# An antibody Fv against the strand and helix surface of TsaE

One arginine stood out at this site on TsaE, a tRNA threonylcarbamoyladenosine biosynthesis protein from Bacillota. In the starting model, two antibody aspartates paired with its charge while a phenylalanine lay against it.

Target sequence: MTERITNSPEETQELGASFAPLVASGGVIALFGGMGMGKTAFVRGLAAGLGLDAEVASPTFALVNDYGGRPPLVHFDMYRVTGWEDLYSTGFFDYLDAGAILAIEWSENIEAALPADAIRVYFSRLGESQRRIRWQAPARSV

Starting Fv: VH: QVQLQESGPGLVKPSETLSLTCTVSGFSINLFEHHWVRQAPGKGLEWLGVIDQFEDPYYNTPFTSRLTISVDTSKNQFSLKLSSVTAADTAVYYCARNPGGYLDHWGQGTLVTVSS VL: EIVLTQSPDFQSVTPKEKVTITCRASQSIEEALHWYQQKPDQSPKLLIKHADILLSGIPSRFSGSGSGTDFTLTINSLEAEDAATYYCQQEFDYPLTFGQGTKLEIK

Folding the sequences together gives this model.
């Protein structure tokens, strides 16, 4: 399944929860798309699907929220990231090396740093409440 | 290194089809949106259209009947075809990459002249 | 379609002066506005994304501001190499559109 059309934030949360098994032991979910596209609702669903009781909100100025768990769910907002120095300051590489579950809003700003096996999820607006959410499986050698 | 390079005939006759190819390297072509932008001599930038990571195109309104953008992942290429050209289609044509918001890398551009 | 109107179309400037270029959108585009620099015979180069975020490697004399419909690109203390044409571009909605451009020349 590579596409879902959602009609509410609750449907977007349900989709996010369905990604939990794909990254339960660690991994990267890279979120692409503009403001208000439902990326944070998706992460809220992911957290619920991982069994976390966390108040998920966009990290904004904090850049990073760590919601705990084993491995921990770490939620990044890369909106203001413009280069490698900024990226290092978020702890991104440390969390990645530690095998955390990374949910990364504004992944377009750090595309070159994404691992090849990152799950890329693309959000676009179809209407006032409607979103098209499409994703690509990790690249594989055959 | 991320690179995009346009190629194709520099001269096209009126009423024929302008056909360009953008060859990419340094990134996986299916992970980005691919745009075409043109610039008539001495004029501003004009967005022609895009093909996204799922091969879904969107064309600027004046071009919807004449423009085709396509991708060939096996060749690391995407292409533009603009049919029924006139002298007004004379421009430098750029291909550009969009990771999701802005055009972060551009080709060097190729001039296409439409002349009888 | 969202129309972007830049002002001025052309400006001849003295080095070290402050230059301000404006871009006005025909409807609110929030912060979904980007600035590009194009030097003669070169491809456009992204300077600023999302109205006010300066790309790595761009000199700090460049800055952007604005939200909604009114946006500004500022060059504090112009350098000779800043002679170029500057374009705003919106990514709020398709079709993507550019402003008509502002050409800066050095006196």
């Amino acid at each position: 399944m590579t596409e879902r059309i959602t009609n509410s934030p609750e449907e977007t949360q349900e989709l996010g929860a369905s990604f939990a098994p794909l990254v339960a032991s660690g991994g990267v979910i890279a979120l692409f798309g503009g403001m208000g596209m439902g990326k944070t609702a998706f992460v809220r669903g992911l957290a619920a699907g991982l069994g976390l009781d966390a108040e998920v909100a966009s990290p904004t100025f904090a850049l990073v929220n760590d919601y705990g768990g084993r491995p921990p769910l770490v939620h990044f907002d890369m909106y203001r990231v413009t280069g490698w120095e900024d990226l290092y300051s978020t702890g991104f590489f440390d969390y990645l090396d530690a095998g955390a579950i990374l949910a990364i809003e504004w992944s377009e700003n750090i595309e070159a740093a994404l691992p090849a096996d990152a799950i890329r999820v693309y959000f676009s607006r179809l209407g006032e409440s409607q979103r098209r959410i499409r994703w690509q499986a990790p690249a594989r050698s055959v | 290194q991320v690179q995009l390079q346009e190629s194709g005939p520099g001269l096209v006759k009126p009423s024929e089809t302008l056909s360009l190819t953008c060859t990419v390297s340094g990134f996986s072509i299916n992970l980005f949106e691919h745009h075409w932008v043109r610039q008539a001599p001495g004029k501003g930038l004009e967005w022609l259209g895009v093909i996204d990571q799922f091969e879904d195109p969107y064309y600027n309104t004046p071009f919807t009947s004449r423009l085709t953008i396509s991708v060939d992942t096996s060749k690391n290429q995407f292409s533009l075809k603009l049919s029924s050209v006139t002298a007004a289609d004379t421009a430098v044509y750029y291909c550009a990459r969009n990771p999701g918001g802005y055009l972060d890398h551009w080709g060097q551009g190729t001039l296409v002249t439409v002349s009888s | 379609e969202i129309v972007l109107t830049q002002s001025p179309d052309f400006q001849s400037v003295t080095p070290k002066e402050k230059v301000t270029i404006t871009c006005r959108a025909s409807q609110s585009i929030e912060e979904a506005l980007h600035w590009y620099q194009q030097k003669p015979d070169q491809s456009p180069k992204l300077l600023i994304k999302h109205a006010d975020i300066l790309l790595s490697g761009i000199p700090s004399r460049f800055s952007g501001s604005g939200s909604g419909t009114d946006f500004t690109l500022t060059i504090n203390s112009l350098e000779a190499e800043d002679a170029a044409t500057y374009y705003c571009q919106q990514e709020f909605d398709y079709p993507l559109t550019f402003g008509q451009g502002t050409k800066l020349e050095i006196k």

All structures were predicted, and every effect on binding was a computed judgement of the modelled interface rather than a measurement. Antibody residues are marked HC (heavy chain) or LC (light chain) and numbered sequentially along each chain; unmarked residues belong to TsaE.

That arginine, Arg134, shared a strand surface with Arg120, Tyr122 and Arg132, facing HC. A helix presented Glu108, Asn109 and Glu111, and a loop offered Tyr79 and Arg80 to LC. Each design was compared with the parent sequence, the best one up to that point, and its swaps were dropped unless described as kept.

## CDR-H2 and CDR-L2

Design 1 combined HC F54Y with LC I53V, and predicted affinity decreased. In CDR-H2, HC Phe54 had rested against Tyr122, Arg134, Trp135 and Gln136, while LC Ile53 in CDR-L2 had covered Tyr79 and Thr82. The variant could not be placed reliably. An added hydroxyl or a lost methyl group might have spoiled the packing, but the two were not separated.

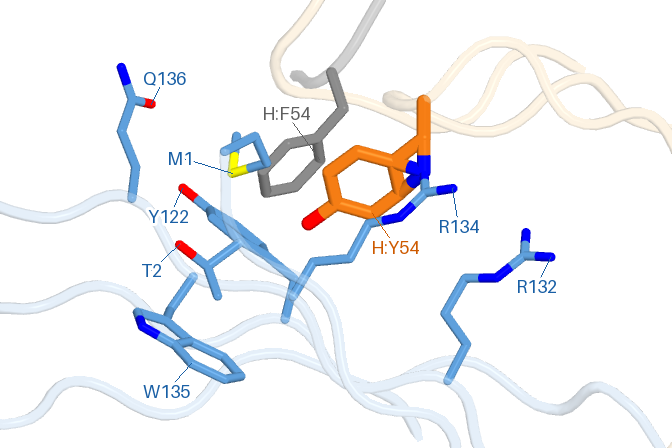
HC F54Y near Tyr122, Arg134, Trp135 and Gln136, with the old side chain gray, the new one orange and target residues blue. These views use one predicted model apiece and draw its polar contacts as dashes; the text counts only contacts that most of the models share.

Design 2, with HC Q53V, HC F54Q and LC L54S, gave a predicted loss. HC Gln53 had joined HC Phe54 against Tyr122, whereas LC Leu54 had only grazed Thr82. No dependable pose emerged. Removing the broadly contacting aromatic ring was a plausible cause, though not an isolated one.

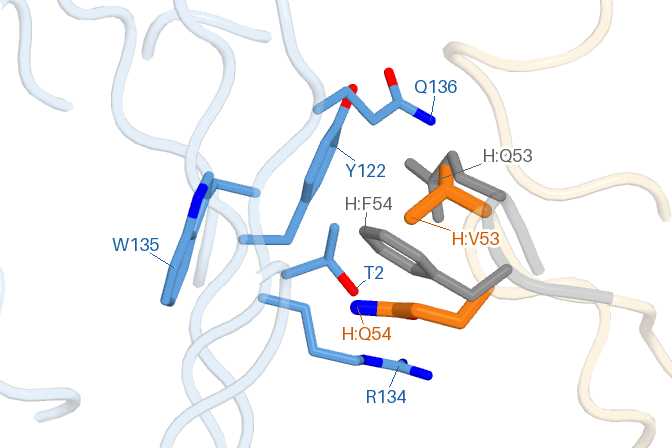
HC F54Q and HC Q53V laid onto the parent pose, near Tyr122, Arg134 and Trp135.

In design 3, the single swap HC P57T increased predicted affinity. Neither residue at this CDR-H2 position made lasting contact with TsaE, so contacts did not explain the gain. Replacing proline may have relaxed the backbone beside HC Asp56, which paired with Arg132 and Arg134. The swap was kept.

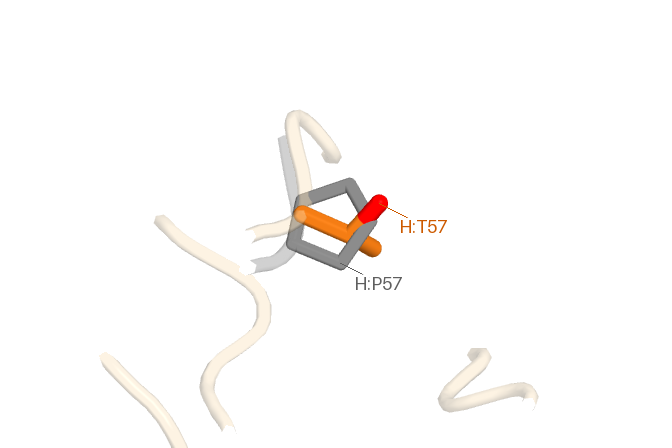
HC P57T, with no target residue close enough to be drawn.

## CDR-H3 and the surrounding loops

Design 4 introduced HC P99V and HC Y102G into CDR-H3, with a predicted loss. HC Val99 retained the proline's contact with Glu108 and also reached the target's Phe32. HC Tyr102 had lain against Glu108 and hydrogen-bonded to its backbone and to Asn109; glycine did none of this. The new packing apparently did not compensate.

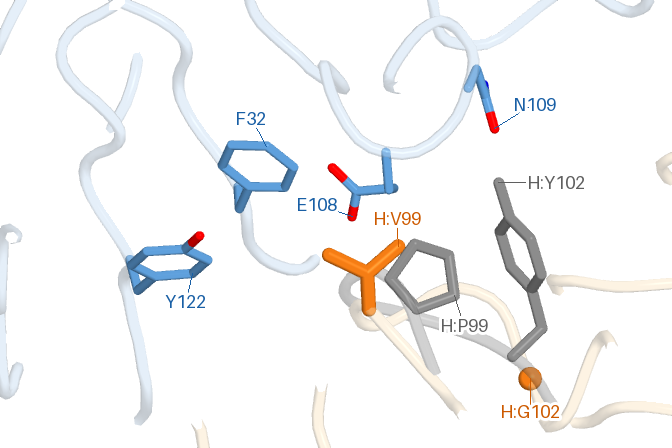
HC P99V and HC Y102G beside target Phe32, Glu108 and Asn109.

For design 5, carrying HC Q53E, LC E31K and LC F92D, predicted affinity decreased sharply. HC Gln53 had leaned on Tyr122. LC Glu31 in CDR-L1 had brushed Met35 and Tyr79, and LC Phe92 in CDR-L3 had just reached Arg125. Every swap altered charge, and without a trustworthy pose none could be singled out.

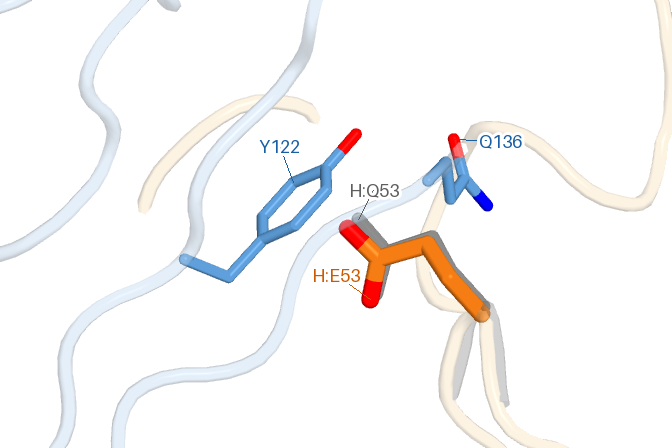
HC Q53E overlaid on the parent pose, beside Tyr122 and Gln136.

HC D56G and LC D52N together gave design 6 a large predicted loss. HC Asp56 had formed salt bridges with Arg132 and Arg134, and LC Asp52 with Arg80. The new arrangement was uncertain, but neither glycine nor asparagine carries a charge, suggesting that at least one of these acidic anchors mattered.

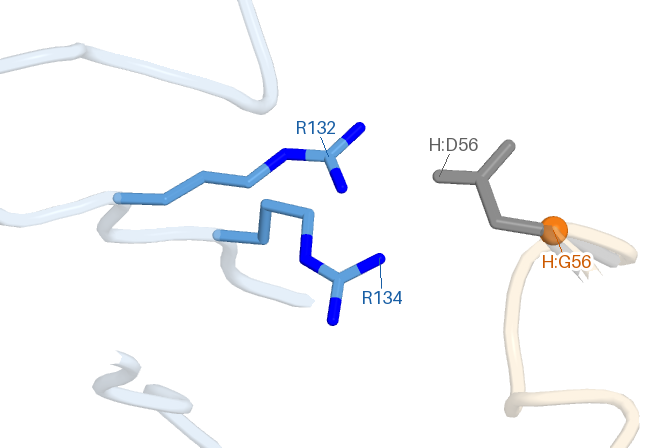
HC D56G laid onto the parent pose, with Arg132 and Arg134.

Design 7 changed only CDR-L3, through LC D93Q, and predicted affinity decreased. Neither side chain steadily engaged the target. Elsewhere, LC Ile53 gained contact with Arg80 and HC Tyr102 stopped packing against Glu108. The effect seemed indirect, and these shifts did not clearly explain it.

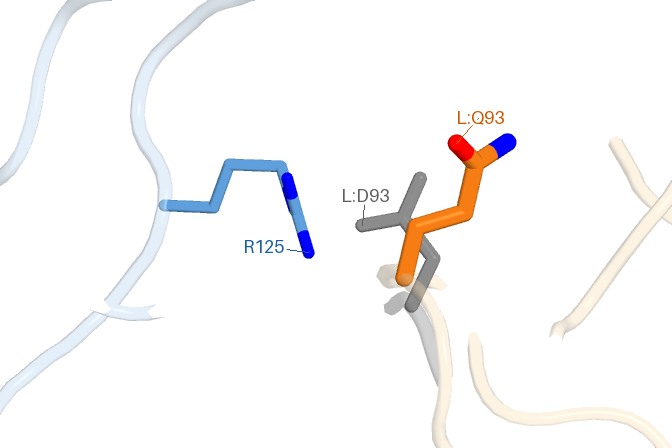
LC D93Q and target Arg125.

Design 8 paired HC F54E with HC G100R, and the predicted loss was large. The first swap put a carboxylate where a ring had met Tyr122 and Trp135. The second put a long, charged side chain where glycine had skimmed Gly33 and Glu108. Lost packing or crowding could have been responsible, but the pose was too uncertain to tell.

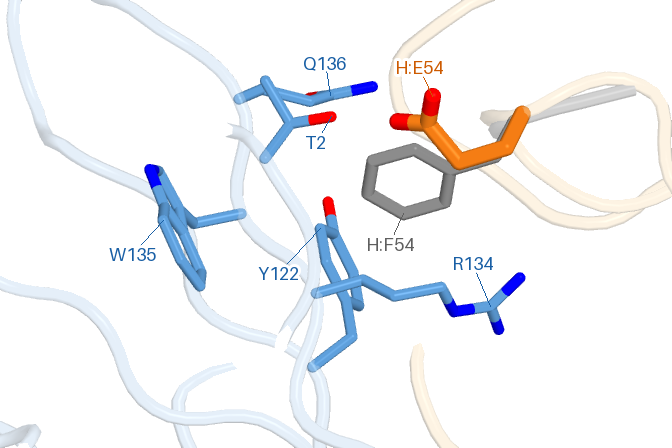
HC F54E superimposed on the parent pose, near Tyr122, Arg134 and Trp135.

With HC P99V, HC G100A and LC F92D, design 9 showed a steep decrease in predicted affinity. HC Pro99 and HC Gly100 had sat at Glu108, and LC Phe92 at the edge of Arg125; their replacements could not be positioned with confidence. HC position 100 may have had little room even for a methyl group, although LC F92D, shared with design 5, was equally suspect.

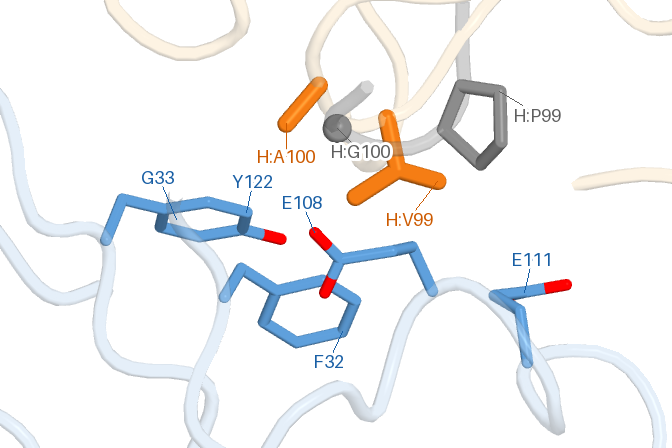
HC P99V and HC G100A near target Phe32, Gly33, Glu108 and Glu111.

Design 10 combined HC P99V with LC E30D and gave a predicted loss. HC Val99 again met target Phe32 and Glu108, but HC Tyr102 lost its packing and backbone hydrogen bond at Glu108. In CDR-L1, the shorter LC Asp30 gave up a faint contact with Met35. Valine may have shifted CDR-H3, though whether that caused the loss was unclear.

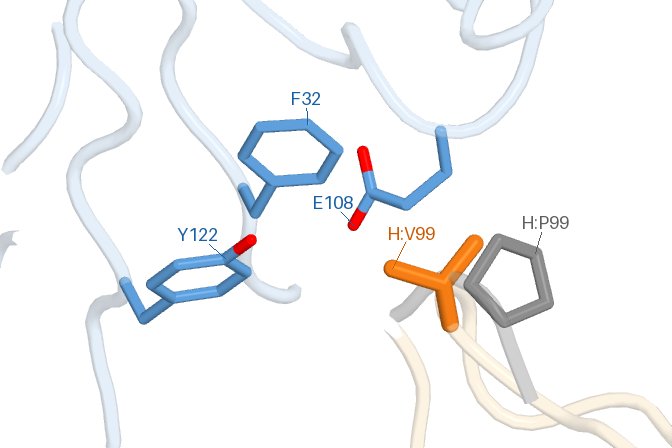
HC P99V with target Phe32, Glu108 and Tyr122.

## CDR-H1, CDR-L1 and the strand and helix contacts

HC D56Y and LC E31D, in design 11, greatly decreased predicted affinity. Tyrosine put a bulky, neutral ring in place of the acid facing Arg132 and Arg134, while the LC swap shortened a marginal neighbour of Met35 and Tyr79. No reliable pose was found. As in design 6, the result was consistent with a need for negative charge at HC position 56.

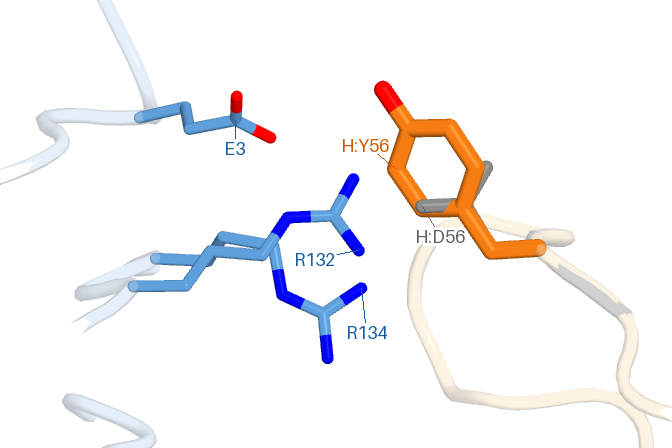
HC D56Y overlaid on the parent pose, beside Arg132 and Arg134.

Design 12 placed HC S28D and HC L31R in CDR-H1, for a predicted gain. HC position 28 had no stable target contact before or after. HC Arg31 preserved the leucine's packing against Arg120, despite their like charges, and added a hydrogen bond to the Ala116 backbone. LC Ile53 also picked up Arg80. Arginine's long stem and polar tip may have suited this spot, but neither swap was tested alone. Both were kept.

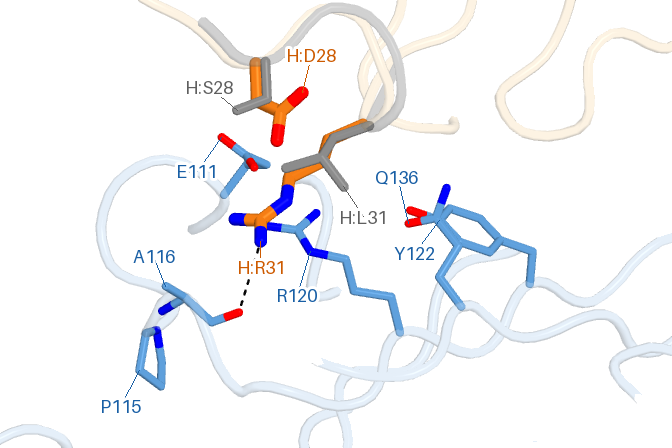
HC L31R and HC S28D, with Glu111, Ala116 and Arg120.

LC E30D alone, in design 13, left predicted affinity essentially unchanged. The slight touch on Met35 disappeared and so seemed dispensable. This pointed toward HC P99V as the liability in design 10, although the parent sequence had since changed.

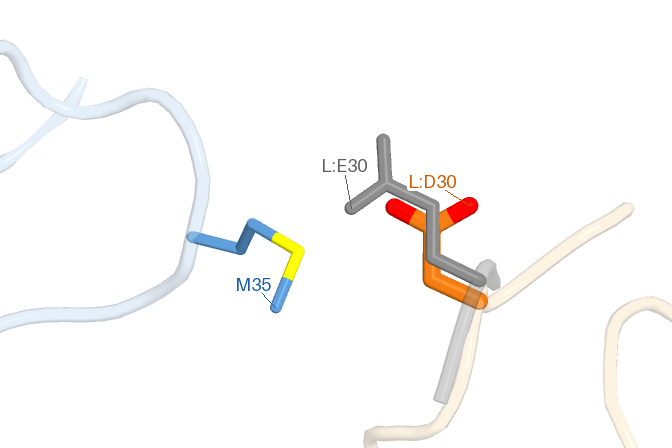
LC E30D beside Met35.

Design 14 carried HC N30S, HC F32D and HC Y102D and produced a large predicted loss. HC Asn30 had made a backbone hydrogen bond to Gln136, HC Phe32 had lain against Glu111, and HC Tyr102 had engaged Glu108 and Asn109. The variant's placement was unresolved, but replacing rings with acids beside a glutamate-bearing helix probably traded packing for repulsion.

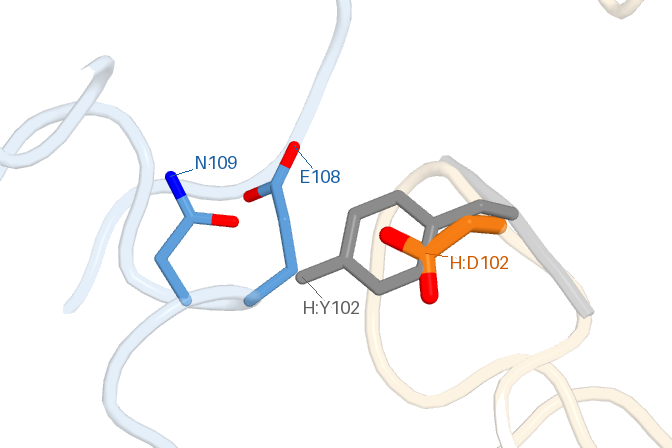
HC Y102D laid onto the parent pose, next to Glu108 and Asn109.

When HC F54Y was joined by LC H50Y in design 15, predicted affinity decreased markedly. LC His50 in CDR-L2 had nestled against Tyr79 and Trp106, and HC Phe54 against the strand surface. No credible pose showed how the larger tyrosines fitted. Both designs containing HC F54Y had lost ground, hinting that its hydroxyl was unwelcome, but each included another swap.

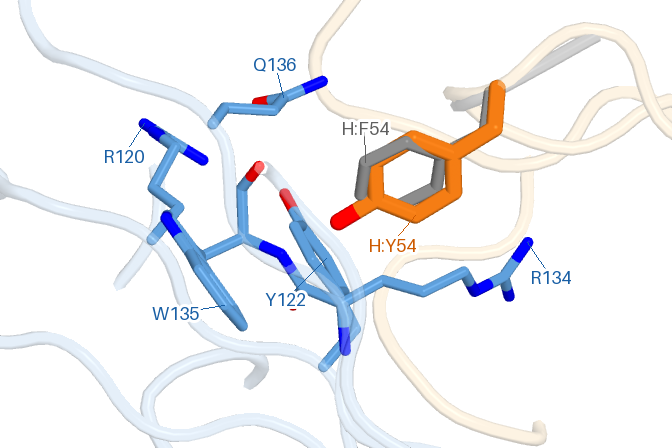
HC F54Y superimposed on the parent pose, near Arg120, Tyr122, Arg134 and Trp135.

Design 16 combined HC D56E, HC P99V and LC Y94K, and predicted affinity increased. HC Glu56 retained the salt bridges to Arg132 and Arg134, although it approached the like-charged Glu3. HC Val99 lay against Glu108 as proline had, while HC Tyr102 lost its hydrogen bond to that residue's backbone. LC position 94 in CDR-L3 held no persistent contact either way. The contacts did not explain the gain, and no single swap could be credited. All three were kept.

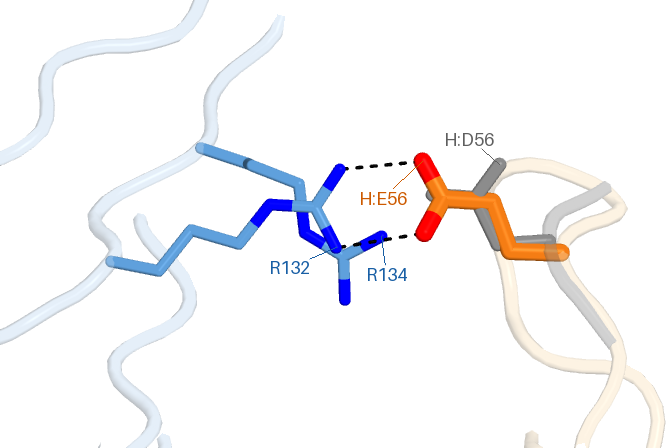
HC D56E with Arg132 and Arg134.

## The whole interface

Design 16 was the best overall, with a large predicted gain over the start and a confidently modelled interface. It carried HC S28D, L31R, D56E, P57T and P99V, plus LC Y94K. In its model, HC Arg31 formed a salt bridge with Glu111, and HC Phe54 lay against Met1, Tyr122 and Arg134.

Final Fv: VH: QVQLQESGPGLVKPSETLSLTCTVSGFDINRFEHHWVRQAPGKGLEWLGVIDQFEETYYNTPFTSRLTISVDTSKNQFSLKLSSVTAADTAVYYCARNVGGYLDHWGQGTLVTVSS VL: EIVLTQSPDFQSVTPKEKVTITCRASQSIEEALHWYQQKPDQSPKLLIKHADILLSGIPSRFSGSGSGTDFTLTINSLEAEDAATYYCQQEFDKPLTFGQGTKLEIK

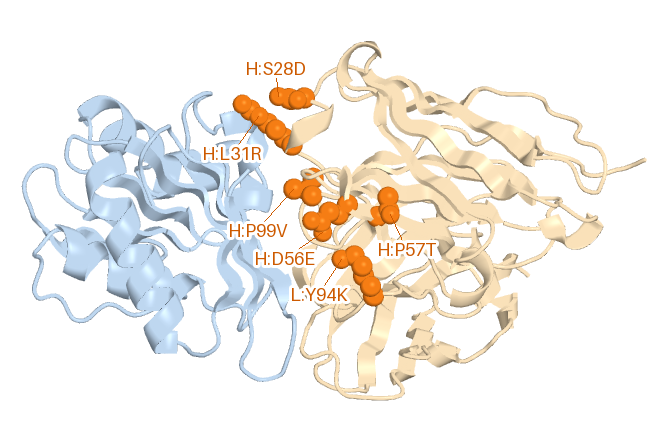
The whole final complex, with TsaE pale blue, the Fv pale orange and side chains that differ from the start as orange spheres.

The predictions favored acids opposite the target's arginines: HC Asp52 at Arg134, aspartate or glutamate at HC position 56 for Arg132 and Arg134, and LC Asp52 at Arg80. For packing, they favored retaining HC Gln53 and HC Phe54 at Tyr122, and LC His50 and LC Ile53 at Tyr79. Along the helix, the preferred model placed HC Phe32 and the long, basic HC Arg31 at Glu111, a compact nonpolar residue at HC position 99 against Glu108, and the hydrogen-bonding HC Tyr102 and framework LC Lys49 at Asn109.

Outside the direct contacts, single swaps favored threonine over proline at HC position 57 and aspartate over glutamine at LC position 93. On the less certain evidence of combined swaps, the predictions argued against neutralizing the acidic anchors, making HC Phe54 more polar, enlarging HC Gly100, or replacing the aromatic rings that faced the acidic helix.